# Designing a minibinder for the loops of exosporium protein C

Exosporium protein C from Bacillales poses an awkward chemical problem: the site is made mostly of loops, with nonpolar side chains lying next to acidic ones. A binder has to cover the greasy surface without leaving charges or backbone groups buried and unpaired.

Target sequence: MTKLVDARTSQNASFVNSIFEPVLIFDEETVGQVGLAVGTAGPNLRVQLSGTVTVQLPLAPVLTTITIRVVRGTVETDQLVFSTSQTLDLAITGPQSISFVGSDFNPPIPGSGPLAYTAFISASAIGTARVGPESFNAVAFSD

Starting binder, 68 residues: QPRRITYEEFMRLYGRRFLQYFRQNGYYRDFSARELYRLFIDRDYYSSLSREDRAAFNETYRTVLRQQ

Every structure and binding effect described here is a computational prediction, not a measurement.

The binder has an N-terminal loop and four helices. At the start, the loop lies against target V62 and L63, helices 1 and 2 meet target I126, and helix 3 meets target F26 and D27. Helix 4 runs along target residues 21–25 and reaches E29 and G127. Each round changes binder residues in the reference, the best design up to that point.

## Round 1

With Q20→E + R62→K + L65→M in place, the target is predicted to be engaged better than by the starting design. In helix 4, K62 keeps the salt bridge to target E29 and adds packing on target P22, while M65 covers target P22 and G127 as leucine did. Position 20, in helix 1, makes no steady contact either way. Lysine may suit a spot that offers both a charge and a nonpolar ring, though its contribution is not isolated. All three changes enter the reference.

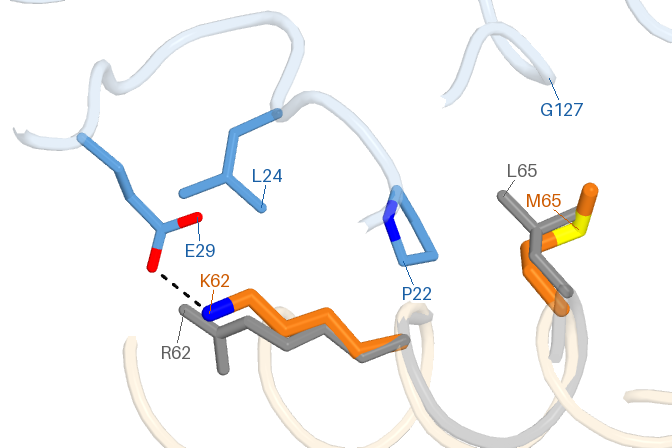
L65→M and R62→K near target P22, L24, E29 and G127, with old side chains gray, new ones orange and target residues blue. Here and below, any dashes link polar atoms that lie close in one sampled model; a bond that most other predictions lack is treated as absent in the text.

## Round 2

The L13→M + Y14→A + D42→E substitutions reduce predicted affinity. In helix 1, M13 trades target A60 for P58 and I126, but A14 hardly reaches I126, which the tyrosine packed against. Loop position 42 only grazes target F26 in either form. Binder Y61 also loses its contacts with target P22 and the V23 backbone. Removing a large ring from beside I126 is a plausible cost, and the reference stands.

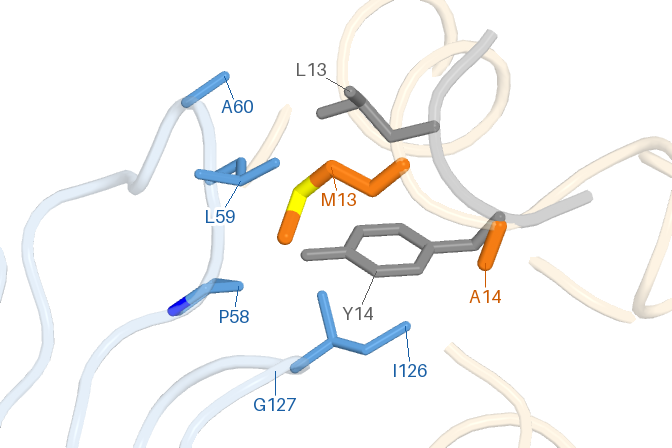
L13→M and Y14→A beside target P58, A60 and I126.

## Round 3

For predicted binding, D42→T + R43→L + Y46→V is very harmful, and the set is dropped. No reliable pose emerges, so the new contacts are unknown. In the reference, R43 and Y46 of helix 3 both pack on target F26, and they hydrogen-bond to its backbone and to target D27, respectively. Leucine and valine side chains can make neither bond, which may contribute.

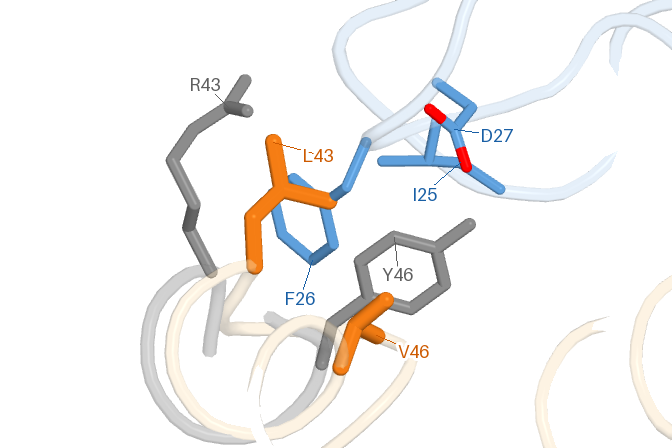
R43→L and Y46→V laid onto the earlier design's pose, near target I25, F26 and D27.

## Round 4

The Y14→F + N58→H + Y61→F variant is expected to lose much of its affinity and is discarded. It cannot be placed on the target with confidence. Both tyrosines keep their rings but lose their hydroxyls, and Y61 had been hydrogen-bonding to the backbone of target V23 and G127. That loss is a reasonable suspect, although histidine may also disturb the contacts that binder N58 made with target L24 and D27.

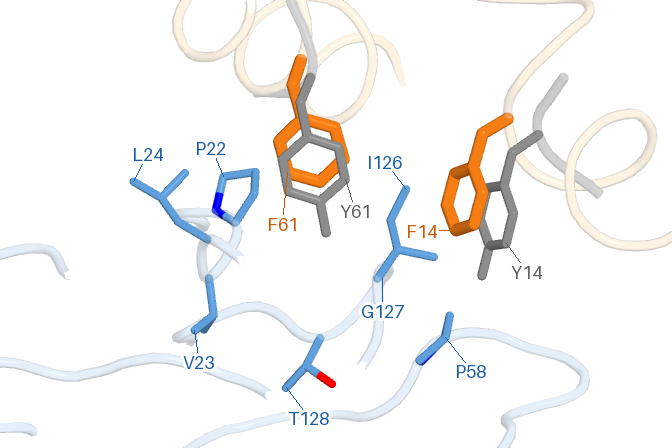
Y61→F and Y14→F near target P22, V23, L24, I126 and G127.

## Round 5

The P2→E + I5→G + Y46→S changes seem to hurt predicted binding badly, and none is kept. The bound arrangement is again uncertain. Binder P2 and I5 had packed on target L63 and V62; glutamate brings charge to that greasy patch, and glycine has no side chain to offer. Serine retains a hydroxyl but is probably too short to span target F26 and D27 as Y46 does.

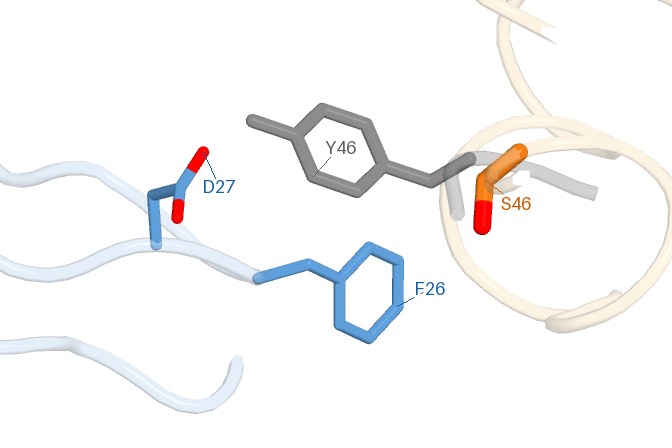
Y46→S laid onto the earlier design's pose, beside target F26 and D27.

## Round 6

With R3→W + Y14→L + I41→M in place, modelled engagement is far worse than the reference's, and the pose shifts. R3 had only brushed target V62 and L63, whereas W3 packs on target F20, P58 and G127 and bonds to the G127 backbone. L14 largely lets go of target I126, and position 41 in helix 2 stays marginal. Binder Y7 and M11 gain contacts, but I5, L13 and F40 lose some. The new packing apparently fails to repay what is displaced, so the reference stays.

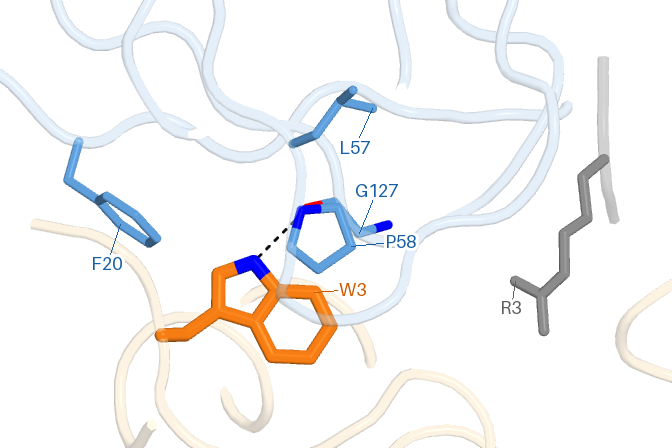
R3→W with the old binder laid onto the new pose, near target F20, P58 and G127.

## Round 7

The R3→L + I5→Q + E9→S substitutions sharply reduce computed affinity and are set aside. L3 only skims target V62, S124 and A125. Q5 gives up isoleucine's packing on target V62, and S9 loses a faint contact there. Binder L13 and Y14 also release target A60 and I126. A polar amide at position 5 is probably a poor partner for this nonpolar surface.

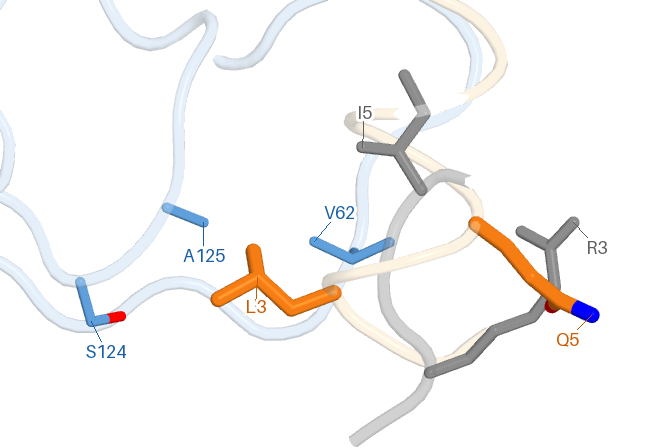
R3→L and I5→Q with the old binder laid onto the new pose, near target V62, S124 and A125.

## Round 8

For binding to the target, F18→Y + F40→Y is predicted to be strongly harmful, and the reference is retained. Y40 in helix 2 still packs on target I25 and I126, while Y18 in helix 1 loses a slight touch on I126. Binder Y61 comes off target I25. These small differences hardly explain so large a drop; one possibility is that the added hydroxyls sit in nonpolar surroundings without partners.

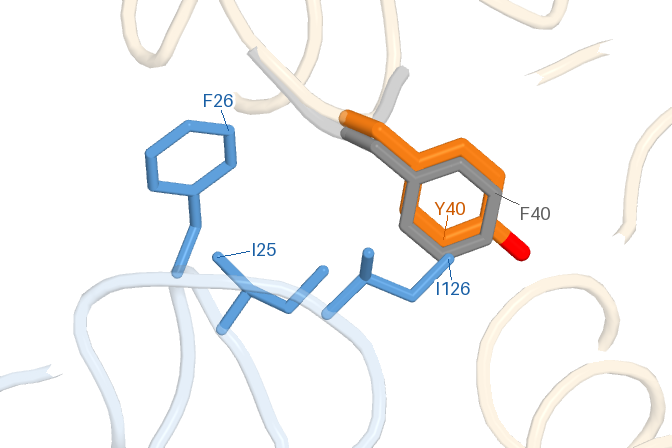
F40→Y beside target I25, F26 and I126.

## Round 9

The I5→W + Y14→I + R66→Y variant is expected to lose a great deal of affinity and goes no further. W5 extends from target V62 to I25, A125 and I126, and I14 still packs on I126. However, binder F10, L13 and Y61 each lose packing, suggesting that tryptophan crowds its neighbours. In helix 4, Y66 keeps target F20 but forfeits P22 and the salt bridge to E21, which a neutral ring cannot form.

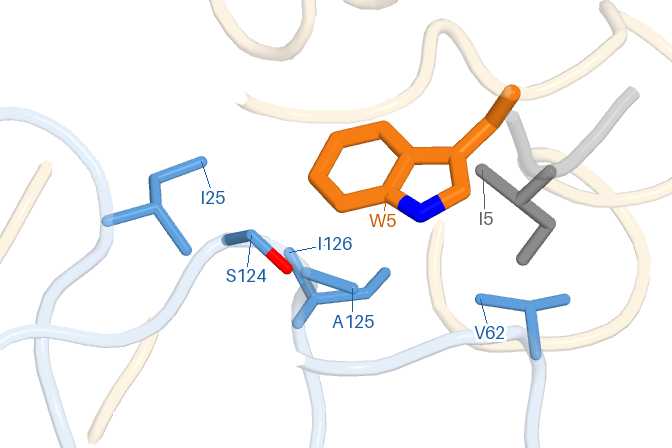
I5→W among target I25, V62, A125 and I126.

## Round 10

The I5→L + I41→V + R43→E changes seem to do little to predicted binding, so the reference remains. L5 packs on target V62 as isoleucine did, and V41 still only grazes target F26. E43 keeps the packing on F26 without arginine's backbone hydrogen bond. That bond therefore looks dispensable, which makes Y46→V the stronger suspect in round 3.

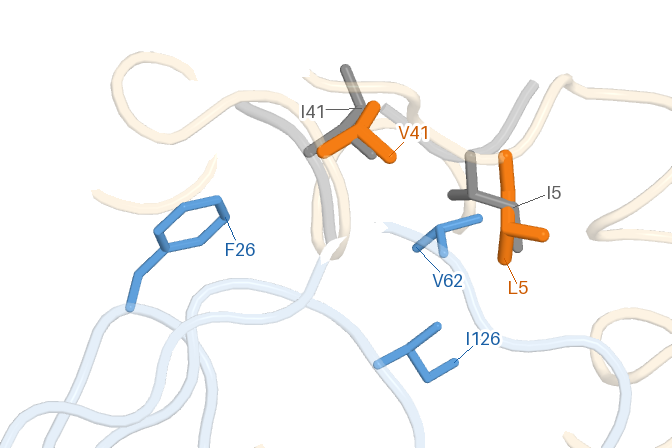
I5→L and I41→V near target F26, V62 and I126.

## Round 11

With I5→V + L13→M + R43→A in place, the target is predicted to be engaged less well than by the reference, which stays. V5 packs on target V62 and I126, M13 leaves target A60 and only brushes P58, and A43 touches target F26 without the hydrogen bond. Binder M65 gains target F20, but Y61 loses L24, I25 and the bond to V23. The loosening of Y61 may matter more than the local differences.

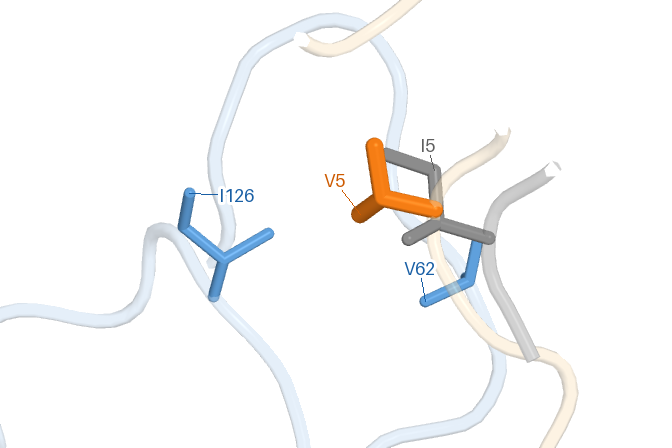
I5→V beside target V62 and I126.

## Round 12

The L39→R + F40→V + R43→Q substitutions greatly reduce modelled affinity and are not adopted. V40 loses the packing on target I25 and I126 and merely grazes F26. R39 makes no steady contact, while Q43 still packs on target F26. New contacts from binder F57 and K62 come with losses at L13, Y61 and M65. Together with round 8, this suggests that position 40 needs both bulk and a wholly nonpolar side chain.

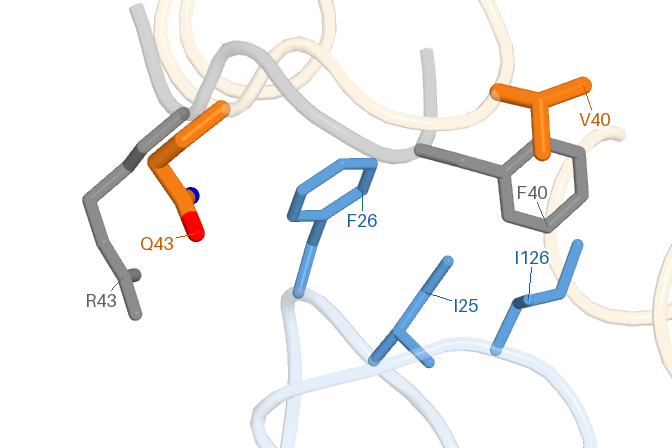
F40→V and R43→Q near target I25, F26 and I126.

## Round 13

For computed binding, F10→I + D42→S + R66→Y is very damaging, and the reference holds. The variant has no dependable pose to inspect. It removes the helix 1 ring that packed on target I126 and, as in round 9, the charge that paired with target E21. Either loss could matter, while binder D42 had little contact to lose.

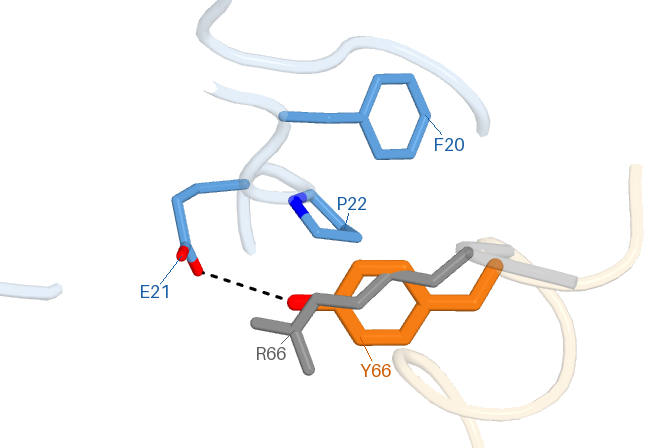
R66→Y near target F20, E21 and P22.

## Round 14

The R3→Y + R16→P variant is expected to gain affinity, and it becomes the reference. Y3 packs on target L63, which arginine only brushed. Binder Q1 now packs on target L63 and L90, and P2 forms a backbone-to-backbone hydrogen bond with L63, although I5 leaves target V62 and L13 leaves A60. The ring may help seat the N-terminal loop. P16 has no steady target contact, but could contribute by reshaping helix 1.

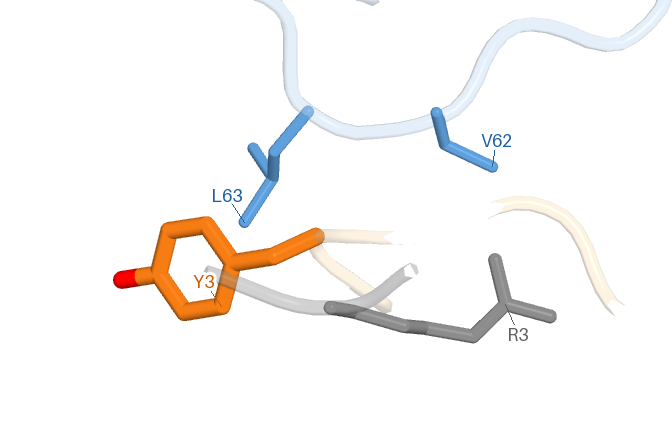
R3→Y beside target V62 and L63.

## Round 15

The F18→M + I41→T + T63→A changes seem to help predicted binding, and all join the reference. Binder positions 18 and 63 have no steady contact before or after, and 41 only grazes target F26. Binder M65 and R66 gain packing on target F20, while R43 and N58 lose their hydrogen bonds and Y61 leaves target P22. The contacts give no clear explanation, and the effect is probably indirect.

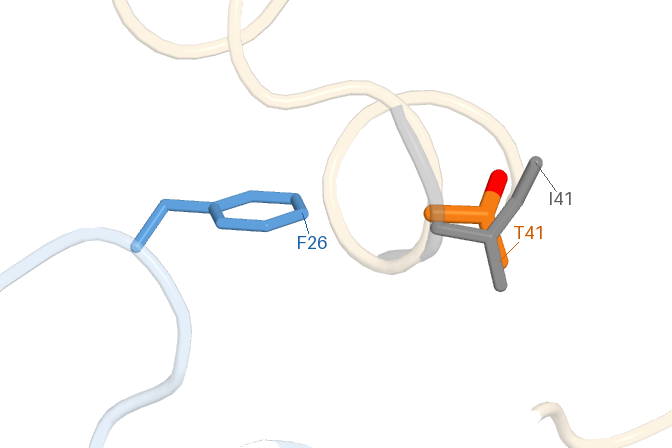
I41→T beside target F26.

## Round 16

With P2→V + Y3→L + Y46→L in place, modelled engagement is worse than the reference's, and the changes are dropped. V2 preserves both the packing on target V62 and the backbone bond to L63, but L3 barely reaches either residue. L46 keeps target F26 and loses D27. Binder R54 and N58 pick up D27 instead, apparently without making up for the loss of the two tyrosines.

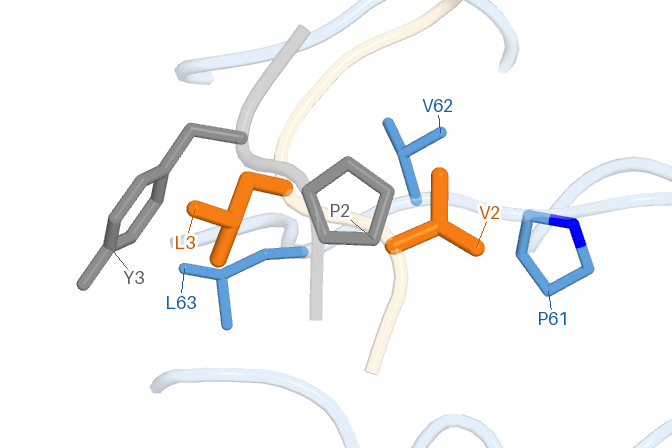
P2→V and Y3→L near target P61, V62 and L63.

## Round 17

The Q1→L + Y61→M substitutions sharply reduce predicted affinity and are not kept. L1 holds target L63 but loses L90. M61 packs on target L24 and I126, giving up I25 and the hydrogen bond to the G127 backbone. Binder P2, F10 and M65 lose packing too. As in round 4, the result fits a need for tyrosine's combination of ring and hydroxyl, though neither round isolates it.

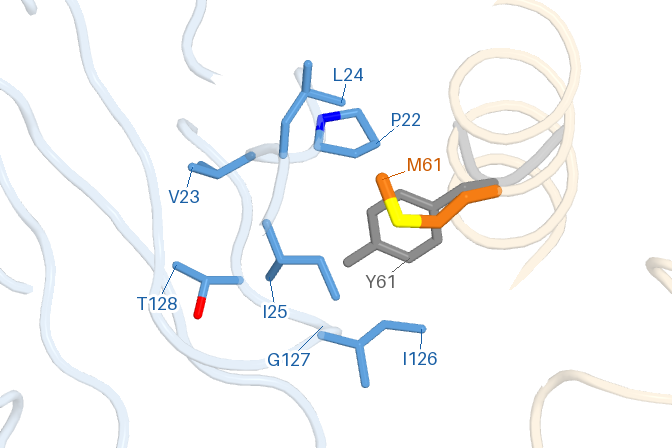
Y61→M among target L24, I25, I126 and G127.

## What the predictions favor

The best design comes from round 15 and carries R3→Y + R16→P + F18→M + Q20→E + I41→T + R62→K + T63→A + L65→M. It is predicted to bind far better than the start, with a confidently modelled interface.

Final binder: QPYRITYEEFMRLYGPRMLEYFRQNGYYRDFSARELYRLFTDRDYYSSLSREDRAAFNETYKAVMRQQ

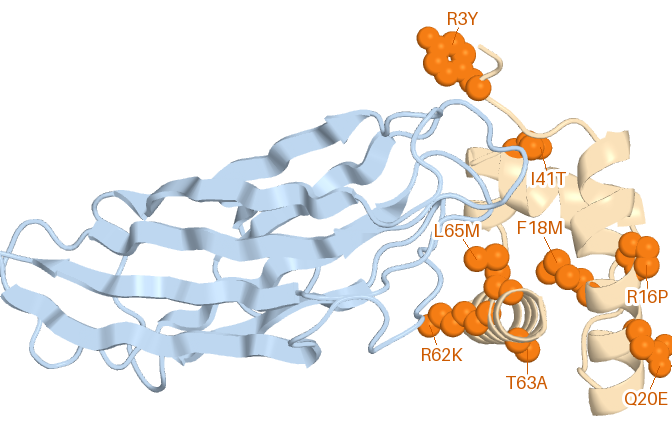
The whole final complex, with the target pale blue, the binder pale orange and side chains that differ from the start as orange spheres.

Because changes came in groups, the preferences at single positions are inferences. The predictions favor aromatic cover for target I25 and I126, supplied by binder F10, Y14, F40 and Y61. Tyrosine suits positions 46 and 61, where it packs while hydrogen-bonding to target D27 and the G127 backbone, respectively. Position 40 does best as phenylalanine.

On helix 4, the favored arrangement has positive side chains at 62 and 66 facing target E29 and E21, with methionine at 65 over target F20, P22 and G127. In the N-terminal loop, it has Q1, P2 and Y3 against target L63, and a medium-sized aliphatic residue such as isoleucine or leucine at 5. Position 43 appears able to do without its hydrogen bond.

The predictions argue against shrinking the interface aromatics, removing the hydroxyls at 46 and 61 or the charge at 66, and placing tryptophan at 3 or 5, where extra contacts come with the loss of existing ones.